A minibinder against the spore protease YyaC

A tyrosine stands out from a helix near the C-terminus of YyaC, a spore protease from Eubacteriales, offering both an aromatic face and a hydroxyl group. Around it lie methionine, threonine and lysine side chains, and the site continues onto an N-terminal stretch bearing phenylalanines and an arginine. The binder is a helical protein of 64 residues.

The target sequence, which may be one domain of the protein: MTTRADYLFLSHFQEKFIFSKLTRAFYNEIPGSREPIFLCIGVDRSAGDCFGPLTGTLLRQMRVPNVIGTLDSPVHAKNIEEACSSLVQGSYVVAIDASLGNARDIGFLAVKRTPLYPGKAMGKNLPPVGDISVILNVNVGGIANYLFLQNASLHTVWSGADLVARSIATALYMKKKKASGMLDVL

The starting binder: MDEKEIIRYIKEEYLEQILQDKDFTIDEKVDMLLHIVIQASIYSGSGKTIEEWRDVLRRRLEEN

Co-folded model of the target and the binder:
């Protein structure tokens, strides 16, 4: 269950000034004291469900370290248990995934202080993953969720992934420069 | 991208939204814009060093 206290960010990916606002959300929320891991969940064969691995691929291209789940090595329902078991304890985990919802929610990007529950659709009771979650609503949900993920707009998915990757990479760069300034004083 | 193209892109896509932010300090805003330039410079031949770009971006922010 998500409460209003769990939302760190909620906006449509085409909203004006979204890059600055999303960068601020990541900059404030990702701690400087813990190394972040970006867990990007999805598959490379579905326009909607590739949001996670596409974001991961873009993050790696921007030289963000500790990215798990890319288009060439995706993390999905069949391997997510293994991927989660390999996470370094104490790491700050940012879980990135697509979602389905109401038609009015299509294109909305959320950053939430709630984890994802991997394996739930397969009847597994795995521990929740993610200190925060990044979710793009890519299509309506319903009885035919597979088809709705498959038929999601590539423009929405690509634009959202690019925005998220750029915002994360920029926030991490800013945190690194601030930390370097403190070291220069010593 | 050359220097003029990078500046035009930053001006059209990023500058207004960064200027409108009331919470980041000017140094933080310089770092935001600089990261954008660094990503563009990796894939283009602007010819400027990172510190030269820092100076360019600070001047642009301070003009507003």
């Amino acid at each position: 269950m998500t409460t209003r206290a769990d939302y760190l960010f909620l906006s449509h990916f085409q909203e004006k000034f979204i890059f600055s606002k999303l960068t601020r959300a990541f900059y404030n929320e990702i701690p400087g004291s813990r190394e972040p891991i970006f867990l990007c969940i999805g598959v490379d064969r579905s326009a909607g469900d590739c949001f996670g691995p596409l974001t991961g691929t873009l993050l790696r291209q921007m030289r963000v370290p500790n990215v798990i789940g890319t288009l060439d090595s995706p993390v999905h329902a069949k391997n997510i248990e293994e991927a989660c078991s390999s996470l370094v304890q104490g790491s700050y985990v940012v879980a990135i995934d697509a979602s389905l919802g109401n038609a009015r929610d299509i294109g909305f990007l959320a950053v939430k202080r709630t984890p994802l529950y991997p394996g739930k659709a397969m009847g597994k009771n795995l521990p929740p993953v993610g200190d925060i979650s990044v979710i793009l609503n890519v299509n309506v949900g319903g009885i035919a969720n597979y088809l709705f993920l498959q038929n999601a707009s590539l423009h929405t998915v690509w634009s959202g992934a690019d925005l998220v990757a750029r915002s994360i990479a920029t926030a991490l760069y800013m945190k690194k420069k601030k930390a370097s300034g403190m070291l220069d004083v010593l | 991208m050359d220097e003029k193209e990078i500046i035009r892109y930053i001006k059209e896509e990023y500058l207004e939204q960064i200027l409108q932010d009331k919470d980041f300090t000017i140094d933080e805003k310089v770092d935001m814009l600089l990261h954008i330039v660094i990503q563009a410079s990796i894939y283009s031949g602007s010819g400027k060093t990172i510190e030269e770009w820092r100076d360019v971006l600070r001047r642009r922010l301070e003009e507003n």

All structures and outcomes here are computed, with a model's assessment of the interface standing in for measured binding. Every mutation is in the binder, and each design is built on and compared with the baseline, the best design up to that point.

The first design combines D21S, F24V, I38F and I42V. In the starting binder, the loop residue Asp21 forms a salt bridge with target Arg24, and Phe24 rests against target Arg24, Tyr27 and Met174. Ile38 meets target Tyr173, the tyrosine described above, while Ile42 only grazes target Arg63. The combination is predicted to weaken binding greatly, and no reliable binding mode emerges. Losing a charge and an aromatic ring from one loop is a plausible cause, but the four effects cannot be separated.

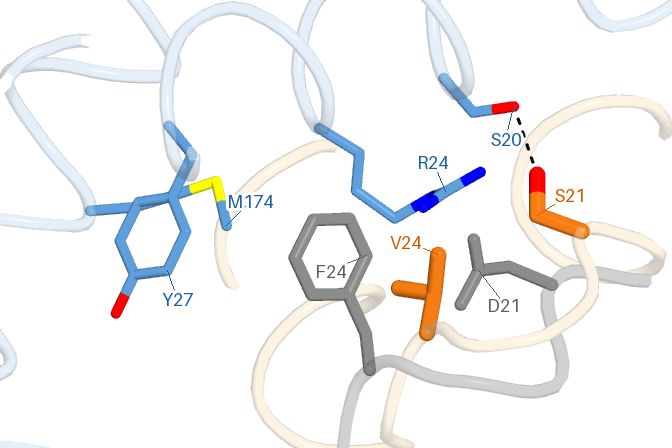
F24V and D21S near target Ser20, Arg24, Tyr27 and Met174, with old side chains in gray, new ones in orange and target residues in blue. These views use one predicted model apiece and draw its polar contacts as dashes; the description keeps to bonds found in a majority of the models.

H35W alters the binder's third helix, where His35 lies against target Ala169, Thr170 and Tyr173 and hydrogen-bonds to the threonine. The design is far inferior by the score. Its placement is too uncertain to read, but an indole is considerably larger than an imidazole and probably cannot fit the same space while keeping that bond.

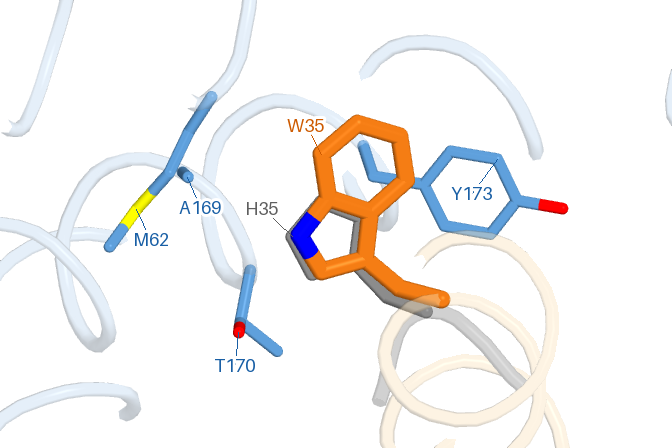
H35W with target Met62, Ala169, Thr170 and Tyr173.

In the binder's second helix, Gln17 touches target Phe17, Phe19 and Ser20 and hydrogen-bonds to the backbone of the last two. Replacing it, in Q17Y, is expected to reduce affinity, and the model cannot settle on a complex. A glutamine amide can both donate and accept hydrogen bonds along an exposed backbone, an arrangement that a rigid phenol is unlikely to reproduce.

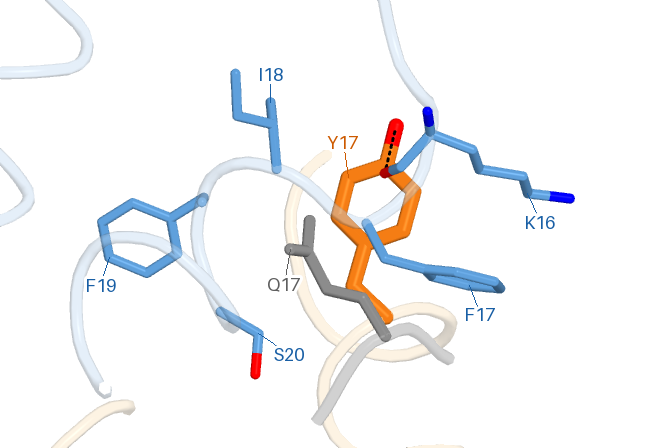
Q17Y beside the target stretch from Lys16 to Ser20.

D21H changes only the binder aspartate that pairs with target Arg24. Binding is predicted to be severely impaired, with no dependable geometry to inspect. Histidine is bulkier and mostly neutral, so the result suggests that the arginine needs a compact, negatively charged partner.

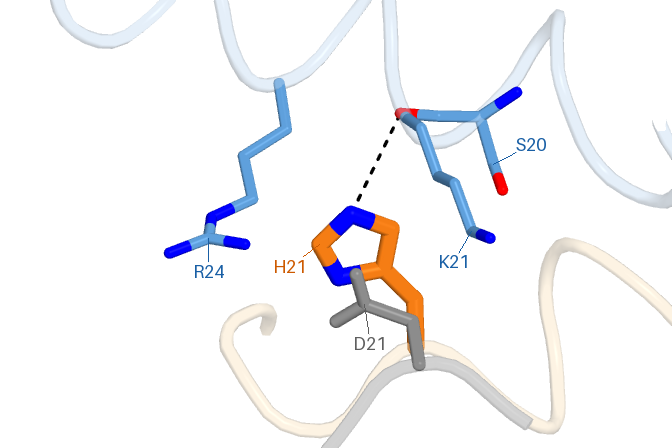
D21H with target Ser20, Lys21 and Arg24.

The next design carries I18W, F24Y, E28K and R54E. Binder Ile18 brushes target Ser20, and Phe24 sits against target Arg24, Tyr27 and Met174. Glu28 touches the latter two, hydrogen-bonds to that tyrosine and pairs with target Lys178, while Arg54 lies near the like charge of target Lys177. By the score this design falls far below the baseline, and its docking is unresolved. E28K could turn attraction into repulsion and I18W could crowd the interface, masking any benefit from R54E, but none is tested alone.

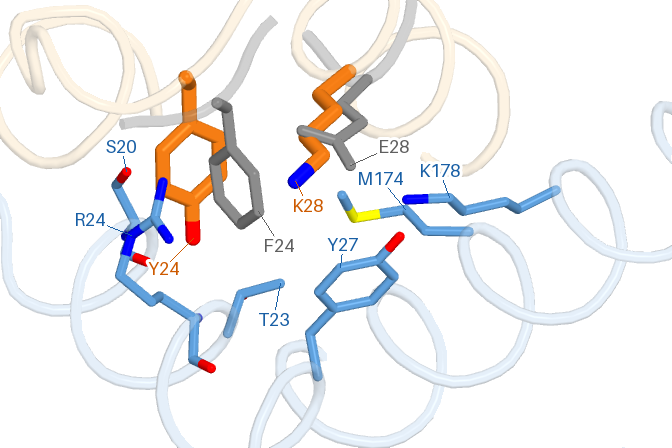
F24Y and E28K laid onto the earlier design's pose, near target Arg24, Tyr27, Met174 and Lys178.

D23G removes a side chain from the binder loop, where Asp23 leans on target Arg24 and forms its own salt bridge with it. The mutation is predicted to strengthen binding, and the design becomes the baseline. Gly23 hardly reaches the arginine, but binder Asp21 now fits against target Arg24 and Ser20 and hydrogen-bonds to the serine. Glycine permits backbone angles that other residues resist, which may let the loop seat Asp21 better and more than repay the lost ion pair.

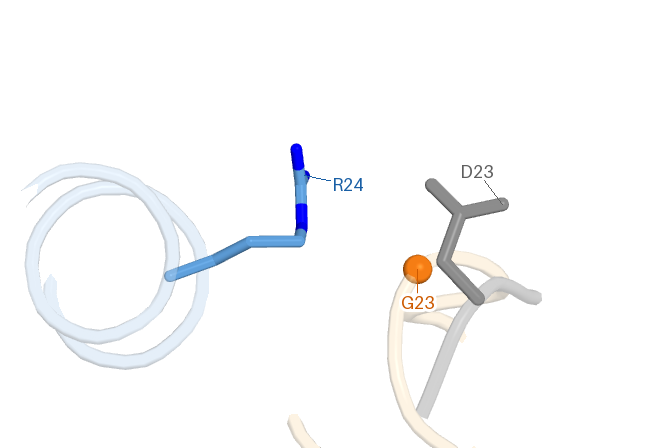
D23G next to target Arg24.

Tyr14, in the binder's second helix, contacts target Phe19 and in this baseline hydrogen-bonds to target Arg166. Y14A shortens it to a methyl group. A large loss of affinity is expected, and the binder no longer has a well-defined position. Alanine offers neither ring nor hydroxyl, and either or both may be needed.

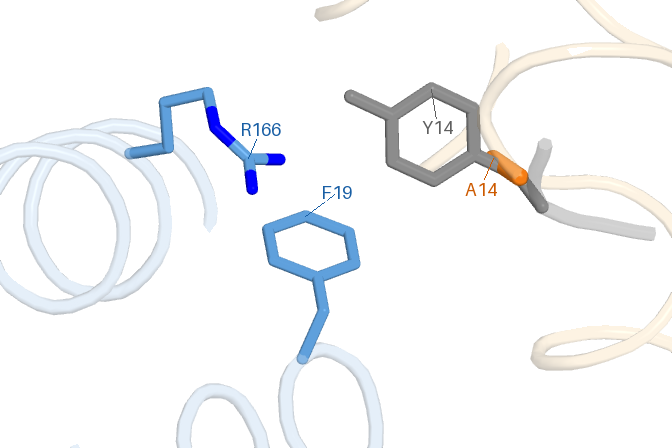
Y14A with target Phe19 and Arg166.

H35V puts a small, branched side chain in place of the binder histidine that meets target Ala169, Thr170 and Tyr173. The design is much inferior by the score and yields no trustworthy complex. Valine cannot hydrogen-bond to the threonine and is less suited to a helix. With tryptophan also disfavored, the position appears to need histidine's particular combination of size and polarity.

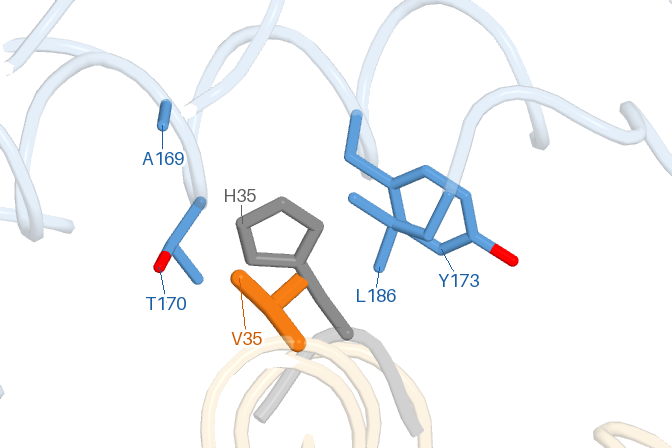
H35V with target Ala169, Thr170, Tyr173 and Leu186.

G23A adds a methyl group to the binder's loop glycine, which makes only glancing contact with target Arg24. This is predicted to impair binding sharply. Ala23 does touch the arginine, but binder Asp21 loses its close fit against it, and binder Phe24 loses contact with target Thr23 and Tyr27. Since glycine outperforms both aspartate and alanine, the shape of the loop probably matters more than any contact made from this position.

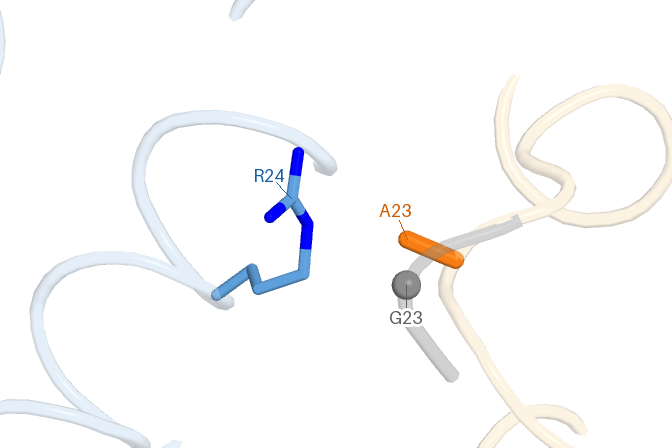
G23A next to target Arg24.

Another design brings together I7K, I18V, L34M and I50E. Binder Ile7 and Ile50 have no consistent target contact, while Ile18 and Leu34 just reach target Ser20 and Tyr173, respectively. The set is expected to enhance affinity, and all four mutations are carried forward. Lys7 and Val18 stay clear of the target, but Met34 lies against target Tyr173, and Glu50, from the fourth helix, hydrogen-bonds to that tyrosine and pairs with target Lys177. Binder Asp31 and Arg54 also engage the tyrosine, and Gln17 gains a bond to the backbone of target Ile18, although some binder contacts with target Phe17 and Ser20 lapse. Fuller enclosure of the tyrosine and the new ion pair are likely contributors, though no single mutation can be credited.

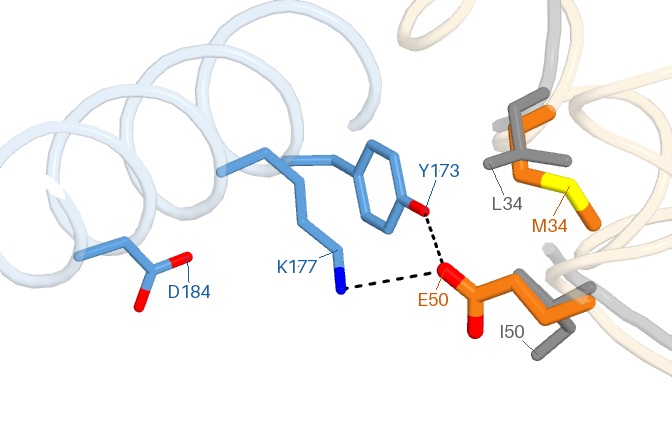
I50E and L34M with target Tyr173, Lys177 and Asp184.

I26L exchanges one isomer for another in the binder's third helix, where Ile26 has no lasting contact with the target. Predicted binding is essentially unchanged, and the baseline keeps its isoleucine. Leu26 is equally uninvolved, as fits a conservative change away from the interface.

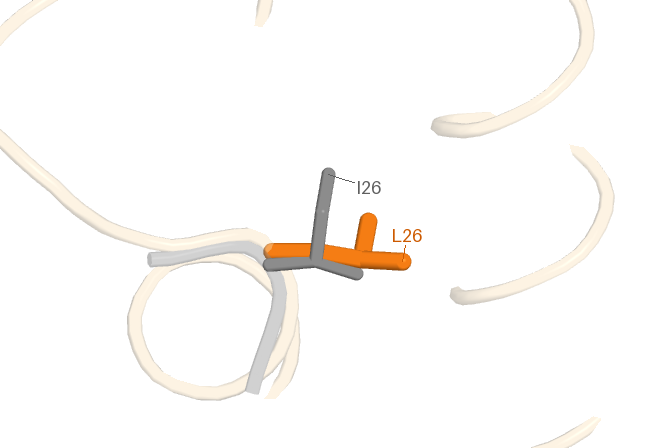
I26L, with no target residue near enough to be drawn.

F24L acts alone on the binder phenylalanine that rests on target Arg24, Tyr27 and Met174. The model predicts much weaker binding. Leu24 makes no stable contact, and the binder shifts: Asp21 gives up its salt bridge to target Arg24 and touches target Phe17, Tyr14 loses its bond to target Arg166, and Gln17 leaves target Phe19. A flat ring can lie along both arginine and methionine, and this fit seems to hold the wider interface in register in a way that leucine cannot.

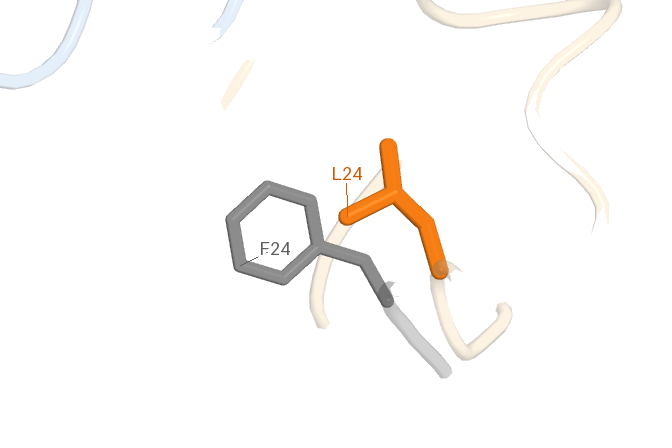
F24L with the old binder laid onto the new pose, and no target residue near enough to be drawn.

Q20S, D21E, M34A and Q39L are then made together. Binder Gln20 touches target Phe17, Asp21 pairs with target Arg24, Met34 covers target Tyr173, and Gln39 meets target Met62 and hydrogen-bonds to its backbone. The result is markedly inferior by the score. Ser20 of the binder keeps the phenylalanine contact, and Glu21 keeps the salt bridge while adding a bond to target Ser20. However, Ala34 scarcely reaches the tyrosine, Leu39 disengages, and binder Gln17 loses contacts with target Ile18 and Phe19. These losses may together explain the decline, which retaining the charge at position 21 does not prevent.

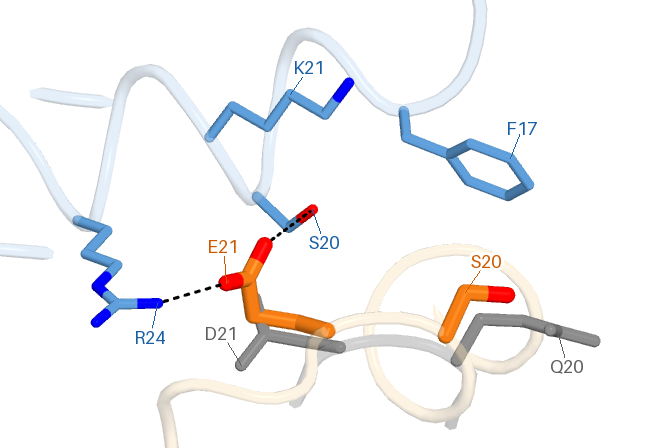
D21E and Q20S with target Phe17, Ser20, Lys21 and Arg24.

Y14K replaces the binder tyrosine that lies against target Phe19 and Arg166 and hydrogen-bonds to the arginine. It is expected to reduce affinity greatly. Lys14 loses those contacts and brings a positive charge close to target Arg166, while binder Asp21 regains contact with target Ser20. Repulsion may contribute, but uncharged alanine also fares badly, so the missing phenol is the likelier common cause.

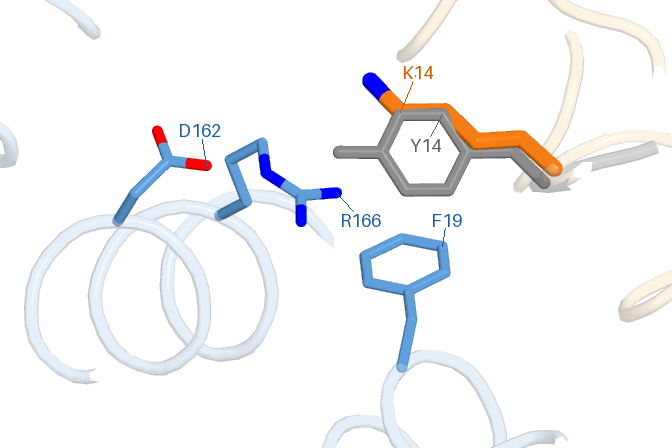
Y14K with target Phe19, Asp162 and Arg166.

A further design combines D21N, F24L, D31A and Q39L. Binder Asp21 and Phe24 both engage target Arg24, Asp31 lies against target Tyr173, Met174 and Lys177, and Gln39 bonds to the backbone of target Met62. Binding is predicted to weaken drastically, and no credible arrangement is found. F24L is already damaging alone, so little can be concluded about the other three, though each removes a charge or a hydrogen-bonding group.

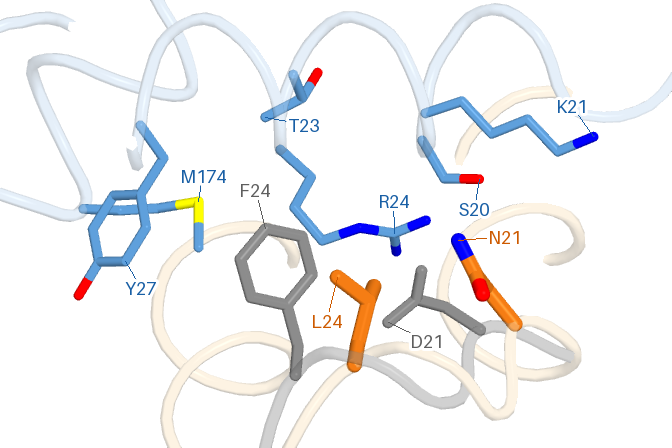
F24L and D21N laid onto the earlier design's pose, near target Ser20, Arg24, Tyr27 and Met174.

R59S changes a residue in the binder's fourth helix that makes no regular contact with the target. The design is superior by the score and becomes the baseline. Ser59 makes no such contact either, and the only other difference is that binder Glu28 no longer rests on target Tyr27. The contacts do not explain the gain.

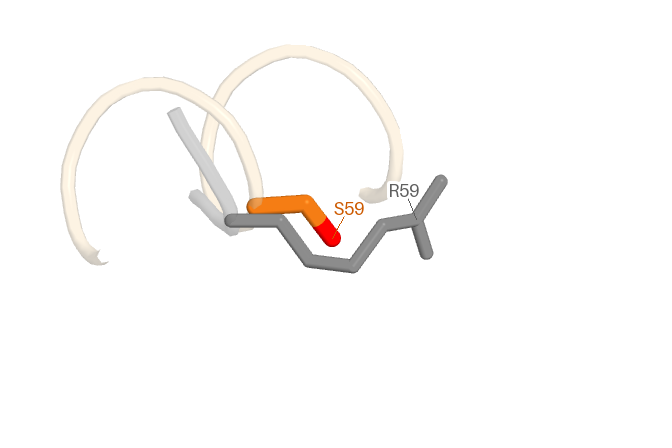
R59S, with no target residue near enough to be drawn.

E50D removes a methylene from the binder glutamate that hydrogen-bonds to target Tyr173 and pairs with target Lys177. The mutation is predicted to impair binding substantially. Asp50 holds neither partner, and binder Gln39 loses its bond to the backbone of target Met62. The charge is unchanged, so the shorter reach is the probable cause.

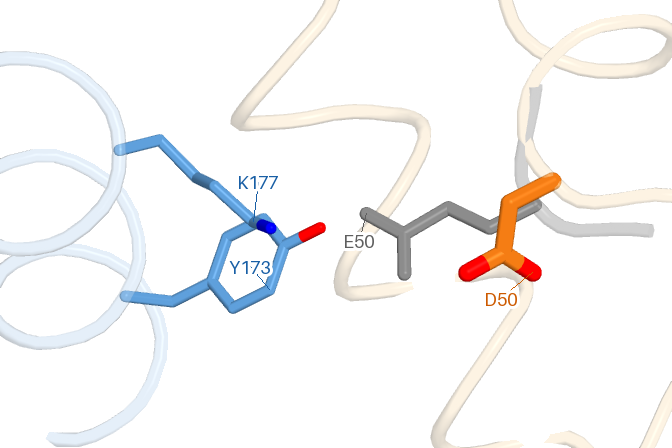
E50D with target Tyr173 and Lys177.

The best design overall is therefore the one that introduces R59S, and it carries I7K, I18V, D23G, L34M, I50E and R59S. It is far superior to the starting binder by the score, and its interface is modelled with confidence.

Its sequence: MDEKEIKRYIKEEYLEQVLQDKGFTIDEKVDMLMHIVIQASIYSGSGKTEEEWRDVLRSRLEEN

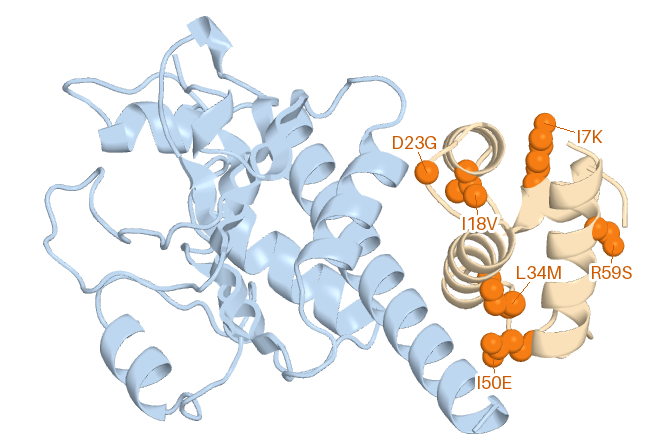
The whole final complex, with the target in pale blue, the binder in pale orange and side chains that differ from the start as orange spheres.

Along the target's N-terminal stretch, the predictions favor a tyrosine at binder position 14, lying on target Phe19 and bonding to target Asp162 and Arg166, and a glutamine at 17 to engage the backbone of target Ile18 to Ser20. At target Arg24 they favor a binder loop with aspartate at 21, glycine at 23 and phenylalanine at 24. Along the target's C-terminal helix they favor histidine at binder position 35, bonded to target Thr170, and glutamate at 50, long enough to reach target Tyr173 and Lys177. Binder Asp31, Met32, Met34 and Ile38 add packing around this helix, and Gln39 bonds to target Met62, though their individual contributions are not isolated.

The changes to avoid, by the same predictions, are removing the ring at binder position 14 or 24, placing a bulky ring at 17 or 21, adding even a methyl at 23, exchanging His35 for a larger or a nonpolar residue, and shortening Glu50. At these positions, keeping the general character of a side chain is seldom enough, because the modelled interface also depends on its length and shape.